The binder, a nanobody, covers a helix on its target and the loops beside it, a surface that mixes exposed hydrophobic side chains with charged groups and accessible backbone. The target is an HTH luxR-type domain-containing protein from Enterobacterales.

Target sequence: MLRVALVETSYVDAMGIYSCLKGIKVKCQLFDLCSQFISEQRLKPFDALIIEIVPFEYGLSGALDTLQLLKVSFPNLPVIVLTRSEDPYVLSRVMSYKTYTLLSKQEPLSVLREAIMHHLFSGAVVRSDAIRRFLEKSMGQDSVQITRSEERVMSCLQQGQSIGEIARRLKVSEKTISGHKRSAMRKLGLTNHANFCRYLVSHKAVLVGERT

Starting binder: EVQLVESGGGVVQPGGSLRLSCAASGFTFSEYAMYWYRQAAGIERELIAAVSRGGNTLYVDSVKGRFTISRDNSENTMYLQMNSLRAEDTGLYYCARLRARPGEFVLLTDEDFSWGQGTLVTVSS

Modelled complex:
């Protein structure tokens, strides 16, 4: 009997995933936190992990740090990212983990069941059709990588400088600085003020995408 | 190269049984999970049963308890034992293998599989 771990904070979503798995002989165990899963994985290994990465607690960088830790700690563990995120920047960054299946919660349960099964039974890395459609919406959009200007602005903000101070120091408009901040926040998955503040406090933010 | 040949289809009464076979060649059969798909008239092919390399099985709810998938790696053959057949089981039955190697990317479209030609099962009163 396969043992499948689920890292998911939504009870409704967890029940839907249990329903997807009924066609397979599995024992499923739910975790609210990936750290709880990791502790249990070290004691008694699971055959696979299904994980949601939104909402971000520590920005996109934090979510990618979690996925990188899983890759380093358990390189042979099948990992399925099953997410409600439709953001092309988020999805692009997750896809850098080439051995992880990436599925959208927008798919019908029959599609999700089939994709999960093919990963578990064949080792195939599956991308759902909804993921492809969300990524195609981003065709022609800006690069998902932080530019030098964006990095410079974020570094100044991390040092405690205000937008006005940065604009004066760099001799550009406040509108330009705000634009770089907003673009960097989008690329880093920092979609609310709490996540942005957490990112700024973490001066050792790991560039997880660069390690894959 | 990769060839999958289904056999064992036929006409059967409701409540009857059939045993389908899928003879495989052109690849190392034991290294691949194998799948049964079914296509009723006017609808897309649907997954109904699967067997992993290690012998784990999957069944969709509509066939669970009535169908049994198995494999014989020494004969490069997969089987589907179908019992308690119903009119809604009528259709073309395909065996399939995913073309991708472990770790390769797929979208799970028809082009990602090697298919047999199908064997027809007709359940009629």
């Amino acid at each position: 009997m396969l043992r499948v771990a689920l890292v998911e904070t939504s009870y409704v979503d967890a029940m839907g995933i249990y329903s997807c798995l009924k066609g397979i002989k599995v024992k499923c165990q739910l975790f609210d936190l990936c750290s709880q899963f990791i502790s249990e994985q070290r004691l008694k290994p699971f055959d696979a992990l299904i994980i949601e990465i939104v909402p971000f607690e520590y920005g996109l960088s934090g979510a990618l740090d979690t996925l990188q830790l899983l890759k380093v700690s358990f390189p042979n563990l099948p990992v399925i990212v099953l997410t409600r995120s439709e953001d092309p920047y988020v999805l692009s960054r997750v896809m850098s983990y080439k051995t992880y299946t990436l599925l959208s919660k927008q798919e019908p349960l029959s599609v999700l069941r089939e994709a999960i099964m093919h990963h578990l039974f064949s080792g195939a890395v599956v991308r759902s059709d909804a993921i492809r459609r969300f990524l195609e919406k981003s065709m022609g959009q800006d690069s998902v990588q932080i530019t030098r200007s964006e990095e410079r602005v974020m570094s100044c903000l991390q040092q405690g400088q205000s937008i006005g101070e940065i604009a004066r120091r760099l001799k550009v408009s406040e509108k330009t600085i705000s634009g770089h901040k907003r673009s960097a926040m989008r690329k880093l998955g920092l979609t609310n003020h709490a996540n942005f503040c957490r990112y700024l406090v973490s001066h050792k933010a790991v560039l997880v995408g660069e390690r894959t | 190269e990769v060839q999958l040949v289904e056999s064992g289809g036929g006409v059967v009464q409701p409540g009857g049984s059939l045993r389908l076979s899928c003879a495989a060649s052109g690849f190392t059969f034991s290294e691949y999970a194998m799948y049964w798909y079914r296509q009723a008239a006017g609808i897309e092919r649907e997954l109904i049963a699967a067997v992993s390399r290690g012998g784990n099985t999957l069944y969709v709810d509509s066939v669970k308890g009535r169908f049994t998938i198995s494999r014989d790696n020494s004969e490069n053959t997969m089987y589907l034992q179908m019992n308690s057949l119903r009119a809604e089981d009528t259709g073309l039955y395909y065996c399939a293998r995913l073309r991708a190697r472990p770790g390769e990317f797929v979208l799970l479209t028809d082009e990602d599989f090697s298919w047999g030609q199908g064997t027809l099962v007709t359940v009629s009163s």

All structures and outcomes here are computed predictions, and none has been tested in the laboratory. Residues are numbered sequentially along each chain, not by an antibody scheme, and substitutions are always in the binder.

## Variant 1: S52T, F105D, V106Y

Applied to the starting design, S52T, F105D and V106Y are predicted to strongly disfavor binding. Originally, the binder's S52 rests against target F121 and its F105 against target R127. Binder V106 touches target V126 and forms backbone hydrogen bonds with V125 and R127. A bulky tyrosine might disturb that pairing, but the variant cannot be placed reliably, so the cause stays open. The starting design is kept.

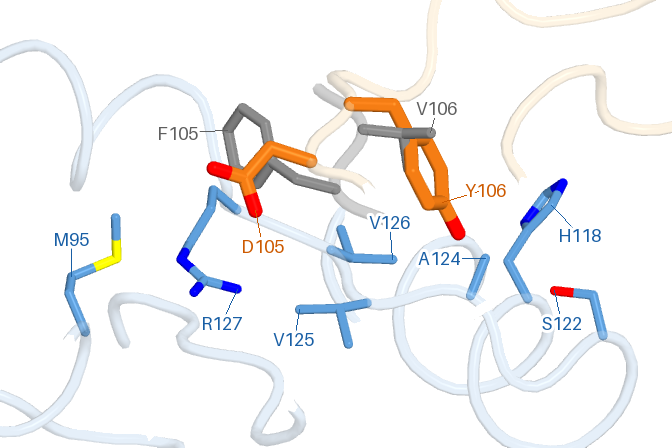
V106Y and F105D near target V125, V126 and R127, with old side chains gray, new ones orange and target residues blue. The close-ups each come from a single predicted structure, whose polar contacts are dashed; the text goes by what most predictions agree on, which may be fewer bonds.

## Variant 2: L98I, L107V, F113L

In the L98I, L107V, F113L variant, modelled binding is far weaker than in the starting design. Beforehand, binder F113 lies against target H118, which binder L98 only grazes, and binder L107 meets target R127. All three stay hydrophobic, so shape may matter, though no dependable complex emerges to show where. The variant is dropped.

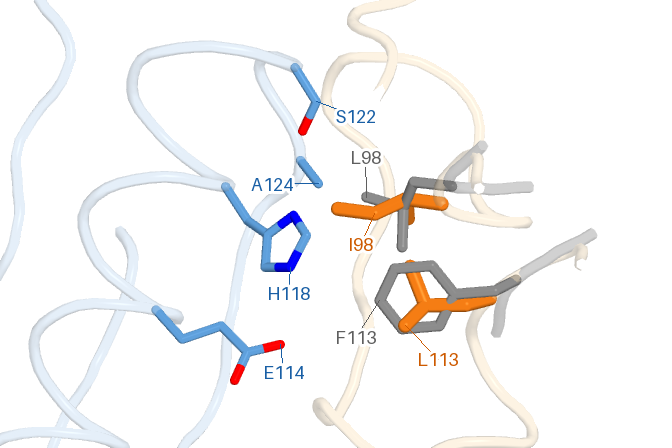
L98I and F113L beside target E114, H118, S122 and A124.

## Variant 3: L58F, Y59S, F105E

Together, L58F, Y59S and F105E are expected to leave the binder gripping the target more tightly. In CDR2, F58 keeps leucine's contacts with target I24, M117 and F121, and its broader ring also reaches G23 and R113. In CDR3, E105 still lies along target R127 and adds a salt bridge to it. These gains plausibly outweigh the backbone hydrogen bond to target G23 that binder position 59 loses. This becomes the best design so far.

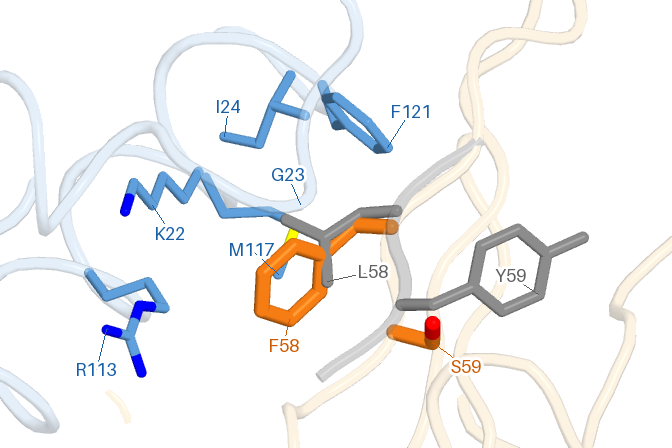
L58F and Y59S near target G23, I24, R113, M117 and F121.

## Variant 4: S52I, P102T

With S52I and P102T in place, the binder is predicted to fall far short of the best design so far. Binder P102 only brushes target S122 and G123, whereas binder S52 sits against target F121. Isoleucine, like the earlier threonine, branches close to the backbone and may crowd that ring. No trustworthy pose is available to check this, and neither substitution is kept.

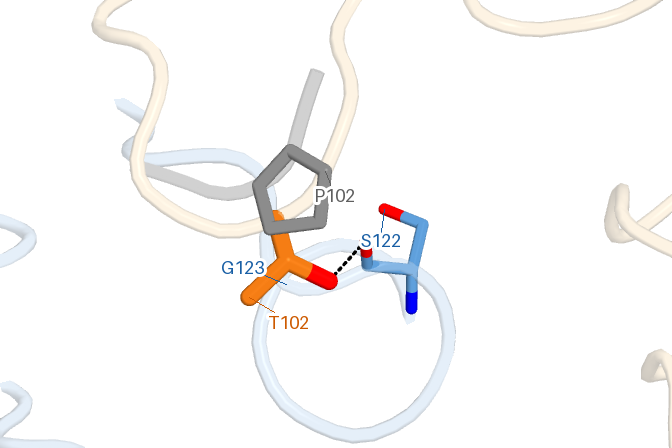
P102T next to target S122 and G123.

## Variant 5: P102R, V106S

In the presence of P102R and V106S, computed binding appears essentially unaffected. Binder R102 gains contact with target G123, while S106 loses valine's packing against target V126, and binder L98 loses contact with target H118. The hydrogen bonds to target V125 and R127 survive, as they use the main chain, which may explain the tolerance. Without a gain, the variant is not carried forward.

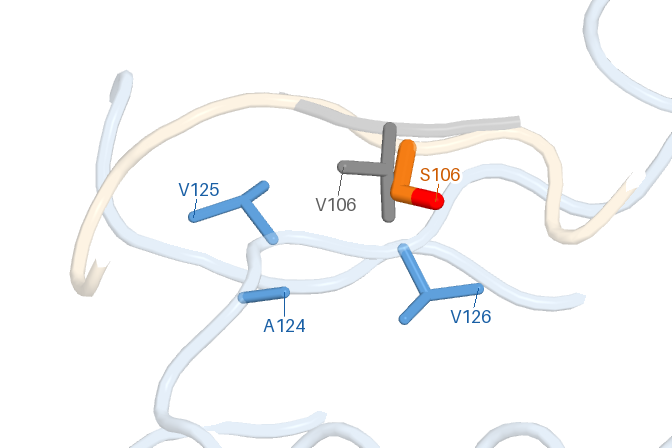
V106S alongside target A124, V125 and V126.

## Variant 6: Y35F, L108T

Y35F with L108T is a large predicted loss for binding. Binder Y35 contacts target M117 and H118, hydrogen bonding to the latter, and binder L108 nestles among target E114, A115, H118 and V126. Phenylalanine lacks tyrosine's hydroxyl, and threonine is shorter and more polar than leucine. Either could be responsible, since the variant finds no convincing placement, and both are discarded.

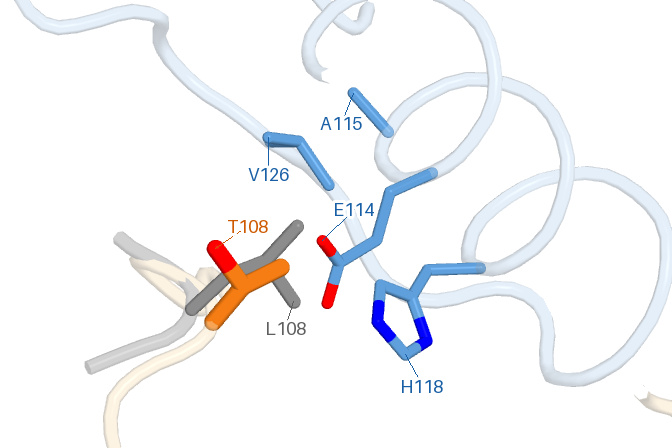
L108T among target E114, A115, H118 and V126.

## Variant 7: F58L, P102A, F113D

Applied to the best design so far, F58L, P102A and F113D heavily disfavor predicted binding. They remove the binder ring that spans target I24, M117 and F121, replace a peripheral proline, and put a short acid where another ring meets target H118. The new binding mode is uncertain. Because the starting design accommodates L58, F113D is a stronger suspect, but it is not isolated. None is retained.

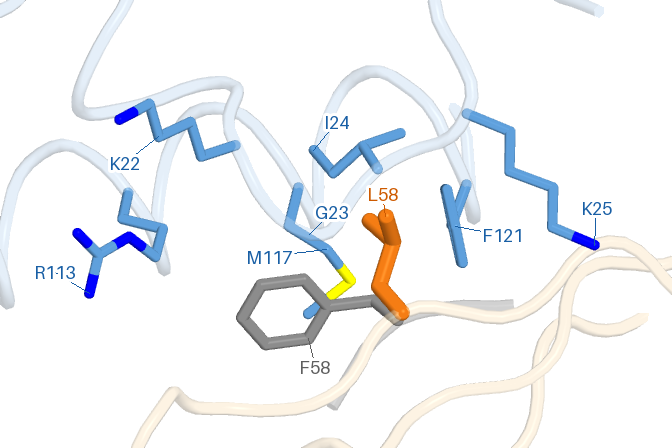
F58L, laid onto the earlier design's pose, near target I24, R113, M117 and F121.

## Variant 8: Y35F, G103M, F113H

In the Y35F, G103M, F113H variant, predicted binding is much weaker than in the best design so far. Binder F35 still touches target H118 but has no hydrogen bond to it, and binder positions 35, 47 and 50 all lose contact with target M117. Binder H113 hardly reaches the target. Binder M103 keeps its backbone bond to target G123 and adds contact with T99, apparently too little to offset the looser hold on the helix. The variant is set aside.

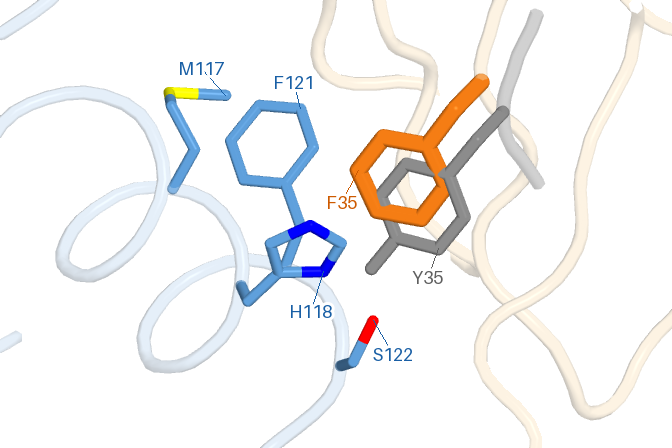
Y35F facing target M117, H118, F121 and S122.

## Variant 9: Y35I, A50R, G103Q

Y35I, A50R and G103Q are expected to leave the binder holding the target far less tightly. The binder's small A50 fits against target M117 and F121, where a long, charged arginine would probably be hard to bury. Y35I also removes the hydroxyl beside target H118, and G103Q restricts a backbone that pairs with target G123. No reliable structure separates these effects, and none is adopted.

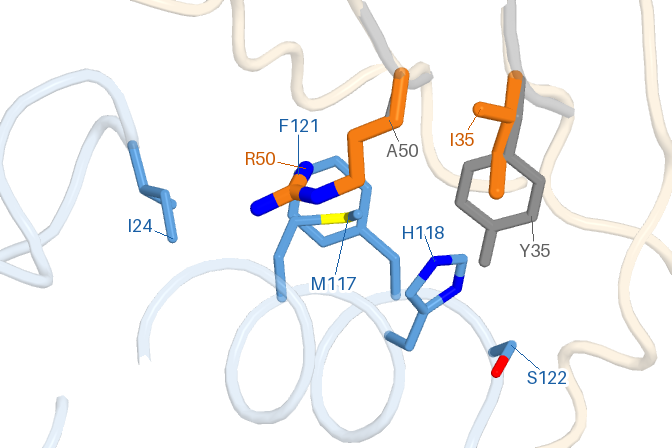
A50R and Y35I, laid onto the earlier design's pose, near target M117, H118 and F121.

## Variant 10: N56V, L98Y

With N56V and L98Y in place, the modelled binder greatly underperforms the best design so far. Before the change, binder N56 touches target F121 and binder L98 touches target H118. Tyrosine may be too large there, or branched valine may suit CDR2 poorly, but the complex is too uncertain to tell. Both are left behind.

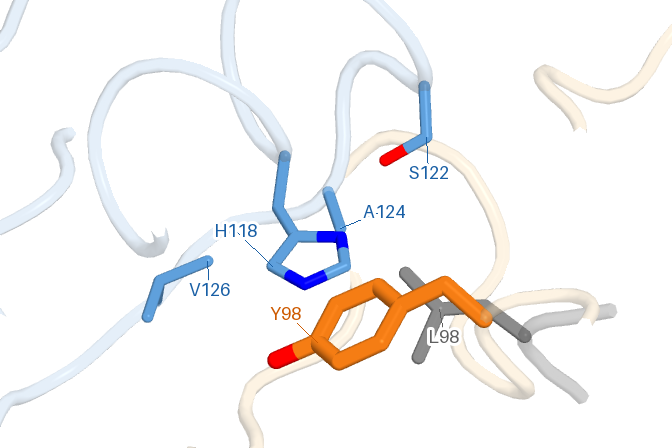
L98Y near target H118, S122, A124 and V126.

## Variant 11: T57V, P102H

In the presence of T57V and P102H, predicted binding is diminished. Binder position 57 only skims target K25 and F121 either way, and loses faint contacts with G23 and I24, while binder H102 gains packing against target G123. These small shifts do not explain the decline, and the pair is not kept.

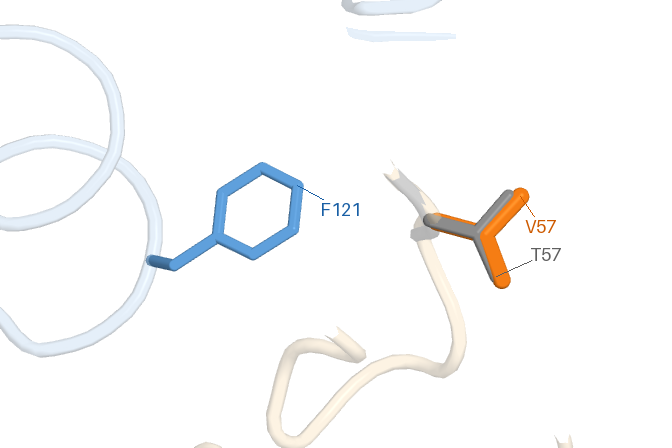
T57V near target F121.

## Variant 12: E105H, L107G

E105H with L107G is a computed loss for binding. Binder H105 contacts target K98, V125 and R127, hydrogen bonding to R127 and the K98 backbone, but the salt bridge is gone. Binder G107 has no side chain to lay against target R127. The new contacts seem not to replace charge pairing and leucine packing, so the binder keeps E105 and L107.

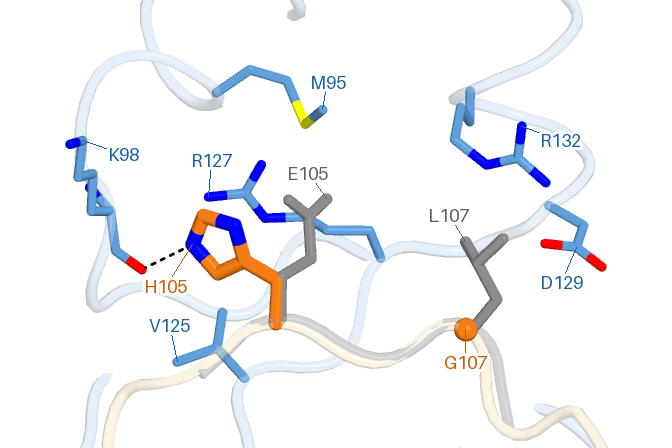
E105H and L107G around target K98, V125, R127 and R132.

## Variant 13: Y35N, N56M

Applied to the best design so far, Y35N and N56M are predicted to favor binding. Binder M56 keeps contact with target F121 and extends its flexible, nonpolar chain to M1 and L2, a plausible source of the gain. Binder N35 scarcely reaches target M117 and H118, while binder A33 and L98 lose packing with target S122 and H118, respectively. Tyrosine's hydrogen bond is thus dispensable here, so its loss alone is an unlikely explanation for the earlier results at position 35. Both substitutions are carried forward.

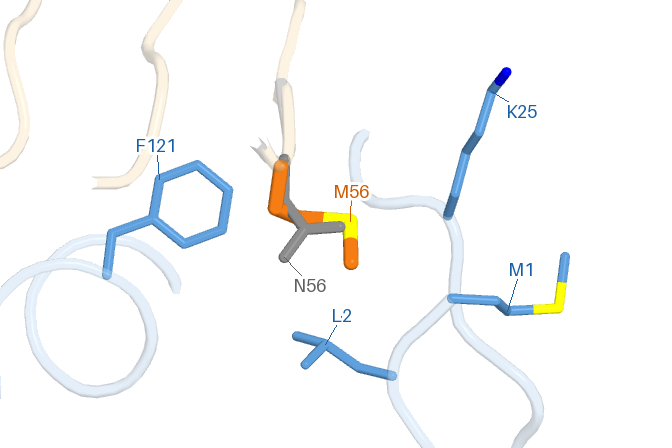
N56M near target M1, L2, K25 and F121.

## Variant 14: A33Y, S52M, P102G

In the A33Y, S52M, P102G variant, modelled binding is far weaker than in the best design so far. Binder A33 and S52 both abut target F121, so enlarging them together may leave its ring no room, while glycine could loosen CDR3. Without a credible pose these remain inferences, and the variant is dropped.

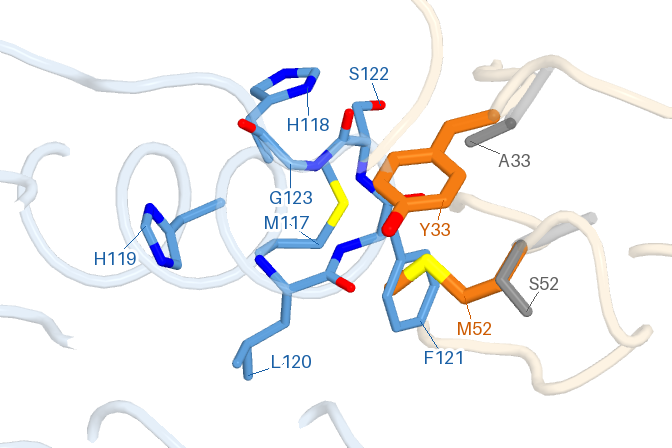
A33Y and S52M, laid onto the earlier design's pose, around target F121 and its neighbors.

## Variant 15: S52N, S59Y, E104Q

S52N, S59Y and E104Q are expected to tighten binding. Binder N52 still meets target F121, the restored Y59 keeps a backbone bond to target G123 that S59 has by now regained, and Q104 keeps the backbone bond to target V125. These unchanged contacts do not account for the improvement. All three substitutions are kept.

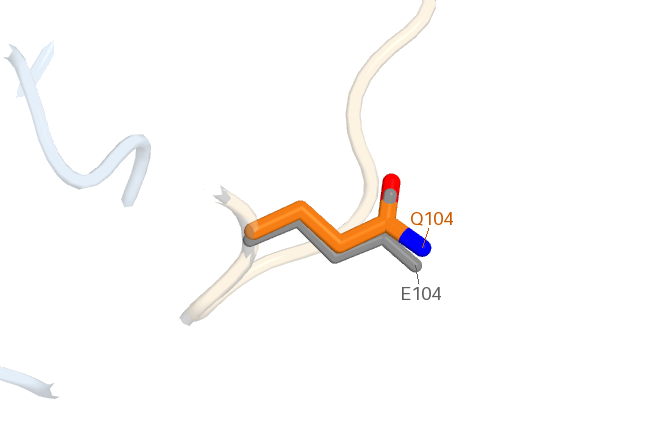
E104Q, with no target residue close enough to be drawn.

## What the target favors

Variant 15 is the best design overall, with a confidently modelled interface and far better predicted binding than the start. It differs from the start by Y35N, S52N, N56M, L58F, E104Q and F105E.

Final binder: EVQLVESGGGVVQPGGSLRLSCAASGFTFSEYAMNWYRQAAGIERELIAAVNRGGMTFYVDSVKGRFTISRDNSENTMYLQMNSLRAEDTGLYYCARLRARPGQEVLLTDEDFSWGQGTLVTVSS

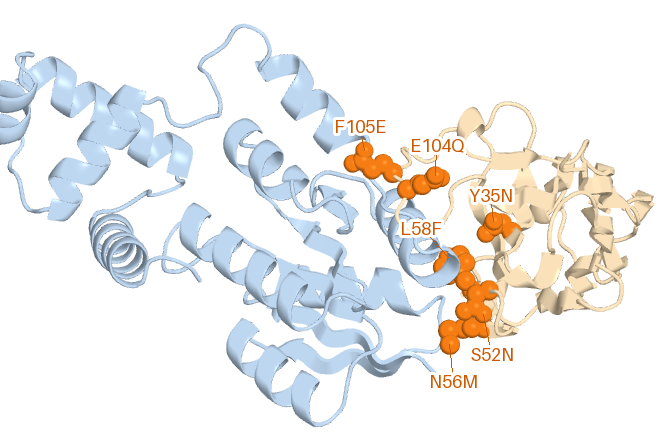
The final complex, with the target pale blue, the binder pale orange and side chains that differ from the start as orange spheres.

Every variant combines substitutions, so preferences at single positions are inferred. Around target I24, M117 and F121, the predictions favor small binder residues at 33 and 50, a compact polar one at 52, and farther-reaching hydrophobic ones at 56 and 58, namely methionine and phenylalanine. Around target E114 and H118, they favor keeping binder L108 and F113, with a polar group at 35. The binder's framework residues Y37 and L47 also hold this helix, though neither is varied.

Along the target loop from G123 to R127, the favored designs pair backbones through binder positions 103, 104 and 106, and flank target R127 with glutamate at 105 and leucine at 107. The predictions argue against bulk at binder positions 33 and 50, branching near the backbone or a long hydrophobic chain at 52, purely nonpolar residues at 35, and smaller side chains at 107, 108 and 113.